Designing a nanobody against a Heligmosomoides polygyrus MSP domain

A protein surface that mixes oily and polar side chains poses a chemical problem: covering the oily groups is favorable, but polar groups stripped of water need new partners. This site, formed by strands and loops of an MSP domain-containing protein from Heligmosomoides polygyrus, is such a surface. All structures and outcomes here come from computation, with nothing measured.

The target sequence is: MPFKIEPAEVTLPAAGGQSTHQLQNNTDKKMMFKVKSSNNDEYRVKPVFGFIEPTGNASIEVIRLNGAPCNDRLVVQFAPAPSDATDAKEAFGKVEEPMAMFTINLTAT

The starting nanobody is: DVQLVESGGGSVQAGGSLRLSCAASGKTSSIQQMGWFRQAPGKEREGVAAGSPLLDYTYYADSVKGRFTVSLDNAENTVYLQMNSLKPEDTALYYCAAASIVLTLSFRKEAVNYWGQGTQVTVSS

Predicted complex (target, then binder):
Amino acid sequence: MPFKIEPAEVTLPAAGGQSTHQLQNNTDKKMMFKVKSSNNDEYRVKPVFGFIEPTGNASIEVIRLNGAPCNDRLVVQFAPAPSDATDAKEAFGKVEEPMAMFTINLTAT
Amino acid sequence: DVQLVESGGGSVQAGGSLRLSCAASGKTSSIQQMGWFRQAPGKEREGVAAGSPLLDYTYYADSVKGRFTVSLDNAENTVYLQMNSLKPEDTALYYCAAASIVLTLSFRKEAVNYWGQGTQVTVSS
């Protein structure tokens, strides 16, 4: 698999909690990622942009804020990093279509 | 784990239509992309069309664009392939495939986690 995210899903208390997800780059190319949330009111993600070295990993932290129980998702987009890029947000602004996408299911109970 | 069951294959004259179905069962929450591959005799297995149950994204091979339509029924965990304007070149064994990641711009066999048994499509001139 060129990319893997573990864990691929999480259940958190609706009143609040957090989880950490590892983003694995199983390719020989430097990659960058962008995270989109279906619910920016009850969830925060840190970071929402980043780089992953060839064969490397990065972590994102998912923070649940107090709110009603619900089902939501994060979509993580992957794209090759330009060789001279130093800012993943700026570099992602130039991406028309990502190389891959992965959905993390979020359940709050 | 995940089981894929295909149906809808058969024989048809050139210009005709067929609709393939593939129902997924088991641990279907792991599926991020579903679609179709085909393998003609003496050819490599190639991606034909794919969609995602979670995202508004579809992929089509250039050879089938405008003629084939992939669609999903998330409530039934089922992917369909509507094949119109069929040509003899479309003759192949068609496989349902499911993957745990969405690759854009391609649907490559190396990313597939689960395969169906295949259903034969034969298009005669």

Residues are numbered sequentially along each chain, without an antibody numbering scheme. Each trial mutates the best nanobody so far, called the parent.

The starting design has no reliably modelled placement on the target, so the contacts of its CDR3 residue Leu103 are unknown. Does L103H retain, exceed or fall short of the parent's predicted binding? It falls short. The placement stays uncertain, leaving no contacts to explain why.

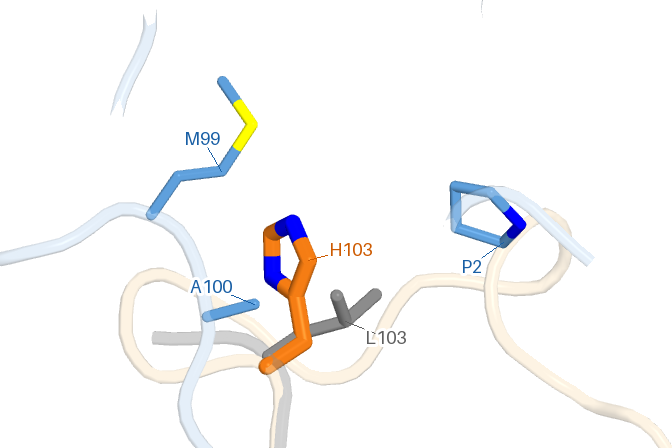
L103H is shown with the old side chain gray, the new one orange, and target Pro2, Met99 and Ala100 blue. Here and below, any dashes link polar atoms that lie close in one sampled model; the text follows the consensus of the predictions, so the two can differ.

Do L103F, T104E and A111Y, all in CDR3, together make this binder stickier? No, it is predicted to be less sticky. It still has no dependable placement, and no single mutation can be blamed.

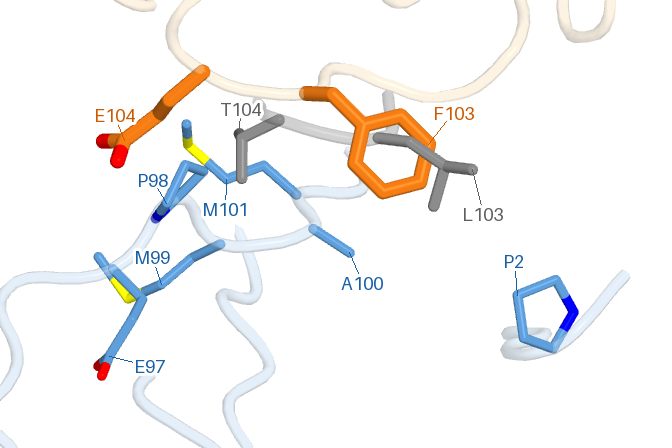
T104E and L103F are shown with target Pro2 and Glu97 through Met101.

What is the expected effect of Q32F, which replaces a polar amide in CDR1 with an aromatic ring? It is expected to diminish binding. The complex remains too uncertain to supply a reason.

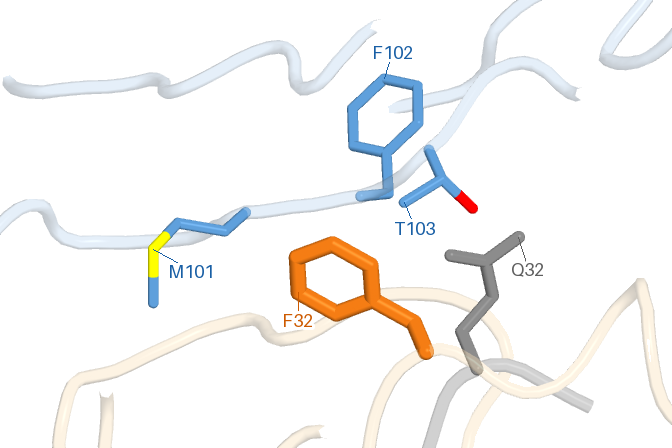
Q32F is shown with target Met101, Phe102 and Thr103.

With S29W in CDR1 and I101V and L105Y in CDR3, does predicted binding match, exceed or fall short of the parent's? It falls short. No trustworthy contacts emerge, and the mutations' effects cannot be separated.

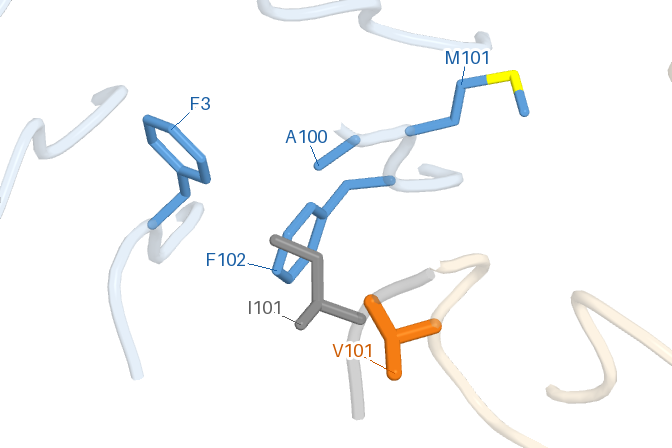
I101V is shown with target Phe3, Ala100, Met101 and Phe102.

Does L105G, which removes a CDR3 side chain, make the binder stickier? Yes, it is predicted to be stickier, and it becomes the parent. The nanobody now has a credible placement, with its Gly105 grazing target Glu97. So little contact suggests that glycine helps by relieving crowding or letting the loop bend.

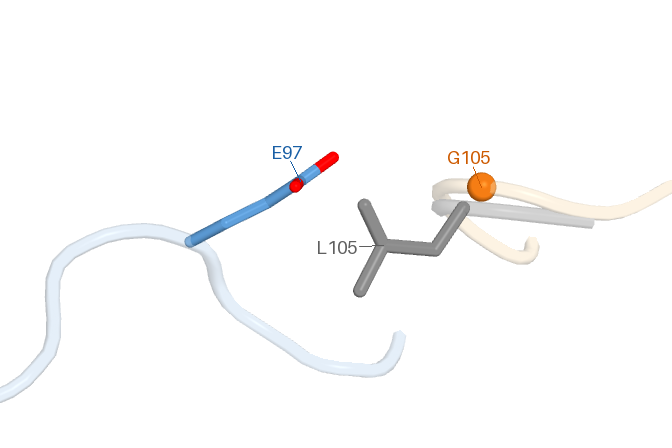
L105G is shown with target Glu97.

In CDR3, Thr104 rests against target Glu97, hydrogen-bonds to the backbone of target Pro98 and Met99, and shares a backbone-to-backbone hydrogen bond with that methionine. What is the expected effect of T104V? It is expected to enhance binding greatly, and is carried forward. Val104 keeps the bond between backbones and packs along the target from Glu97 through Met101, while binder Glu110 gains a backbone pairing with target Met1. Valine resembles threonine with a methyl replacing the hydroxyl, so this largely nonpolar stretch probably rewards close packing more than side-chain hydrogen bonds.

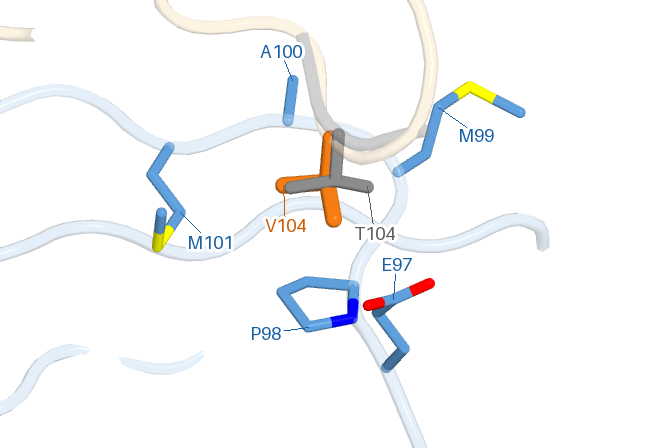
T104V is shown with target Glu97 through Met101.

Ser100 in CDR3 brushes target Met1 and Phe102. Does S100N retain, exceed or fall short of the parent's predicted binding? It roughly retains it, and the parent stays. Asn100 only skims target Phe102, so one marginal polar residue seems to have replaced another.

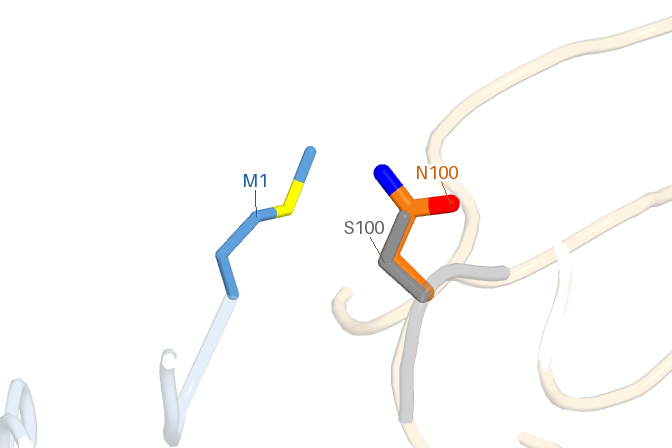
S100N is shown with target Met1.

In CDR1, Ser29 grazes target Glu9, while Gln32 lies against target Phe102 and Thr103 and hydrogen-bonds to the latter's backbone. Tyr57 in CDR2 leans on target Met101. Do S29K, Q32V and Y57T make the binder stickier? No, it is predicted to be far less sticky. The backbone of Lys29 bonds to target Asn105, but Val32 keeps only the packing against target Thr103, and Thr57 scarcely reaches target Met101. Binder Leu54 and Val104 also lose packing, despite gains elsewhere at target Met1 and Pro2. Shortening two contacting side chains plausibly does the damage, though neither is tested alone.

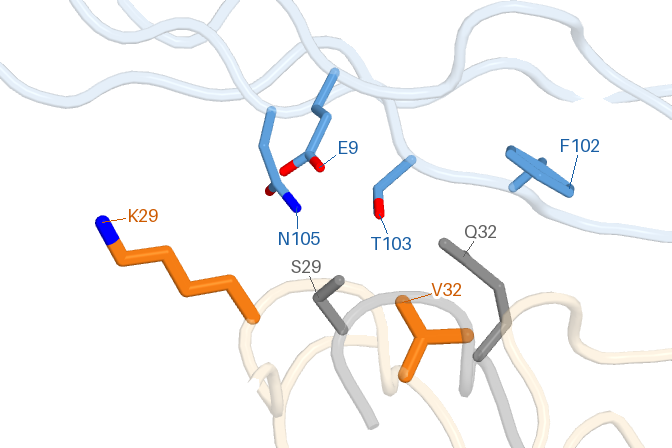
Q32V and S29K are shown with target Glu9, Phe102, Thr103 and Asn105.

Thr28 in CDR1 makes no consistent contact with the target. What should T28I do to binding? It is expected to have essentially no effect, and is not kept. Ile28 finds no steady partner either. The bond between binder Glu110 and target Met1 disappears, which suggests that it is dispensable.

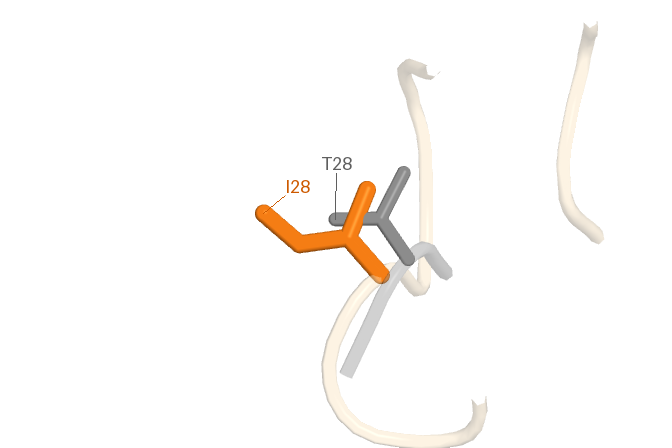
T28I is shown with no target residue near enough to draw.

The parent's Ser100 still sits lightly against target Met1 and Phe102. Does S100I match, exceed or fall short of the parent in predicted binding? It falls far short. Ile100 packs against target Met1, and binder Glu110 loses its bond to that residue. Since the same loss is tolerated with T28I, the contacts do not explain the drop. A bulky nonpolar side chain may disturb the loop here.

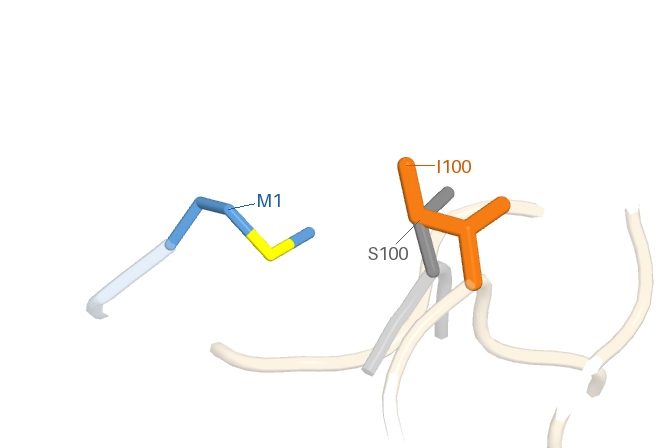
S100I is shown with target Met1.

Binder Val104 lies along target Glu97 through Met101 and pairs backbones with target Met99. Does V104Y make the binder stickier? No, it is predicted to be much less sticky, and its placement becomes unreliable. The tyrosine ring is probably too large for a spot where the backbones approach so closely.

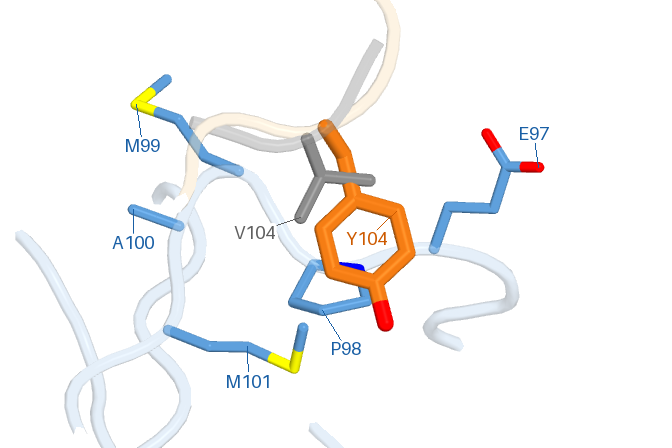
V104Y is shown with target Glu97 through Met101.

Leu54 in CDR2 rests on target Thr103 and bonds through its own backbone to target Arg73. In CDR3, Ala99 has no steady contact and Ser100 brushes target Met1 and Phe102. What is the expected effect of combining L54Q, A99L and S100N? They are expected to enhance binding, and all three enter the parent. Gln54 stays against target Thr103 and trades the bond to target Arg73 for one to target Asn105. Leu99 has no steady partner, Asn100 packs against target Met1, and binder Glu110 loses its bond there. Glutamine's amide may suit this polar part of the strand, but the credit cannot be assigned, even though S100N alone is neutral.

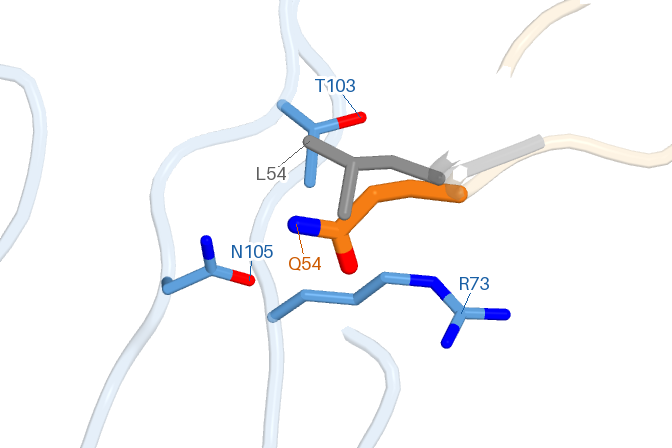
L54Q is shown with target Arg73, Thr103 and Asn105.

In CDR3, Asn100 touches target Met1, Val102 packs and pairs backbones with target Met101, and Val104 covers target Glu97 through Met101. With N100L, V102L and V104Y, does predicted binding match, exceed or fall short of the parent's? It falls far short, and no dependable placement remains. V104Y has that effect alone in the earlier parent, so it may be enough to explain this result.

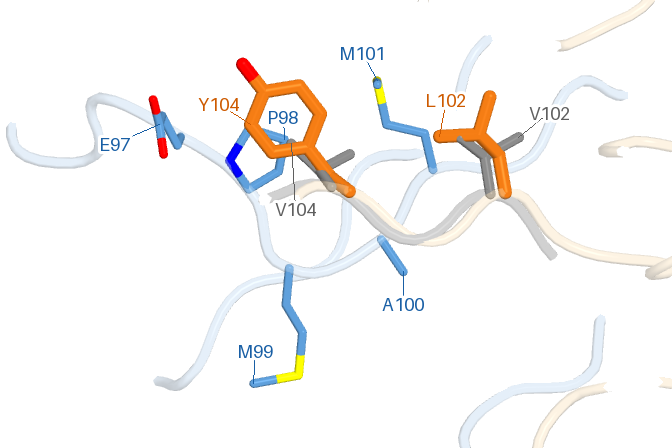
V104Y and V102L are shown with target Glu97 through Met101.

Leu103 in CDR3 makes only glancing contact with target Pro2, Met99 and Ala100. Does L103G make the binder stickier? No, it is predicted to be far less sticky, and can no longer be placed reliably. Such light contacts hardly account for this. Glycine may loosen the segment between binder Val102 and Val104, both of which pair with the target's backbone.

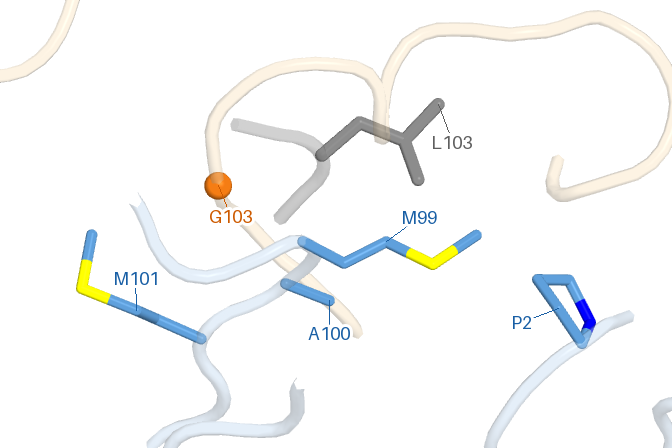
L103G is shown with target Pro2, Met99, Ala100 and Met101.

What is the expected effect of L103F, which enlarges that same lightly touching leucine? It is expected to diminish binding. Phe103 presses against target Pro2 and Ala100, and binder Ile101 reaches target Phe78, but binder Val104 loses its packing with target Ala100. The ring may gain its contacts at the expense of its neighbor's fit.

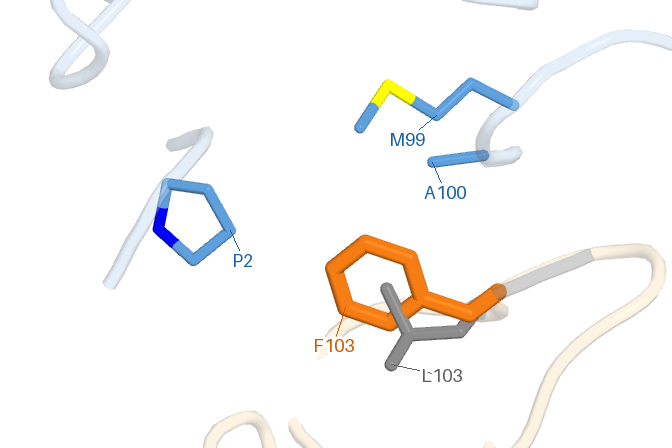
L103F is shown with target Pro2, Met99 and Ala100.

Leu55 in CDR2 nestles against target Val75 and Met101. Does L55F retain, exceed or fall short of the parent's predicted binding? It falls short. Phe55 keeps both partners, and binder Ile101 and Ala111 gain packing with target Phe78 and Pro2, respectively. However, binder Gln54 loses its bond to target Asn105, and binder Tyr57 no longer packs against target Met101, so the larger ring probably shifts CDR2.

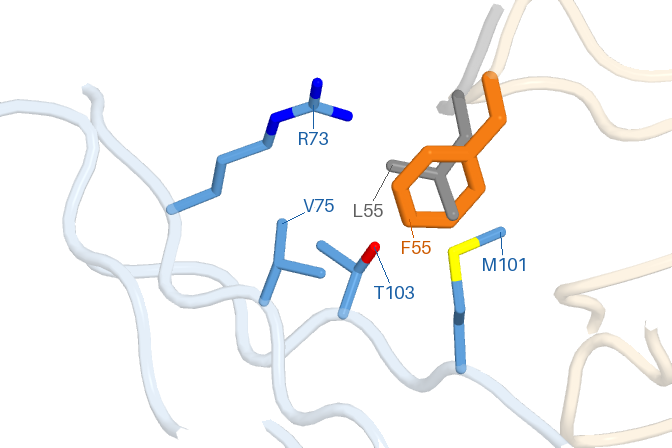
L55F is shown with target Arg73, Val75, Met101 and Thr103.

The best design overall carries L54Q, A99L, S100N, T104V and L105G. Its interface is confidently modelled, and it is predicted to bind far better than the start.

Its sequence is: DVQLVESGGGSVQAGGSLRLSCAASGKTSSIQQMGWFRQAPGKEREGVAAGSPQLDYTYYADSVKGRFTVSLDNAENTVYLQMNSLKPEDTALYYCAALNIVLVGSFRKEAVNYWGQGTQVTVSS

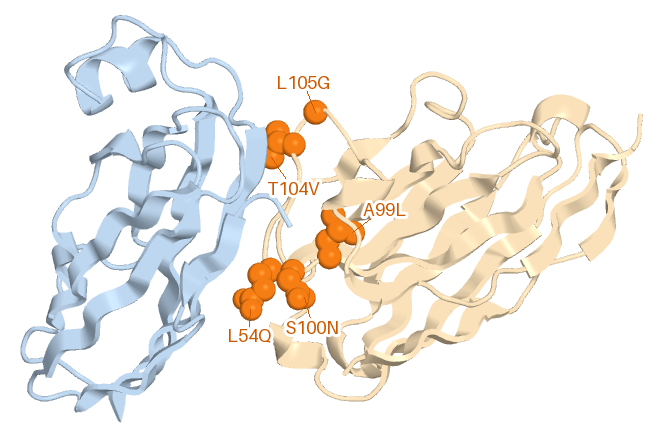
The final complex is shown with the target pale blue, the binder pale orange, and side chains that differ from the start as orange spheres.

The predictions favor a binder whose CDR3 runs along the target's backbone, with Val102 hydrogen-bonded to target Met101 and Val104 to target Met99. They favor a compact nonpolar side chain at binder position 104, leucine at 103 and glycine at 105. Nearby, the binder's nonpolar Ile101 covers target Pro2, Phe3, Met101 and Phe102, while its Asn100 and Asn113 rest against target Met1.

In the other loops, the favored design sets hydrophobic Leu55 and aromatic Tyr57 against target Met101, and uses Gln32 and Gln54 to hydrogen-bond with the target's Thr103 backbone and Asn105, respectively. Support for binder positions 54, 57 and 101 rests on contacts and combined mutations only. The predictions argue against tyrosine at binder position 104, isoleucine at 100, phenylalanine at 32 or 55, and glycine, histidine or phenylalanine at 103. Overall, they favor side chains that fit around the paired backbones over larger ones that merely add contacts.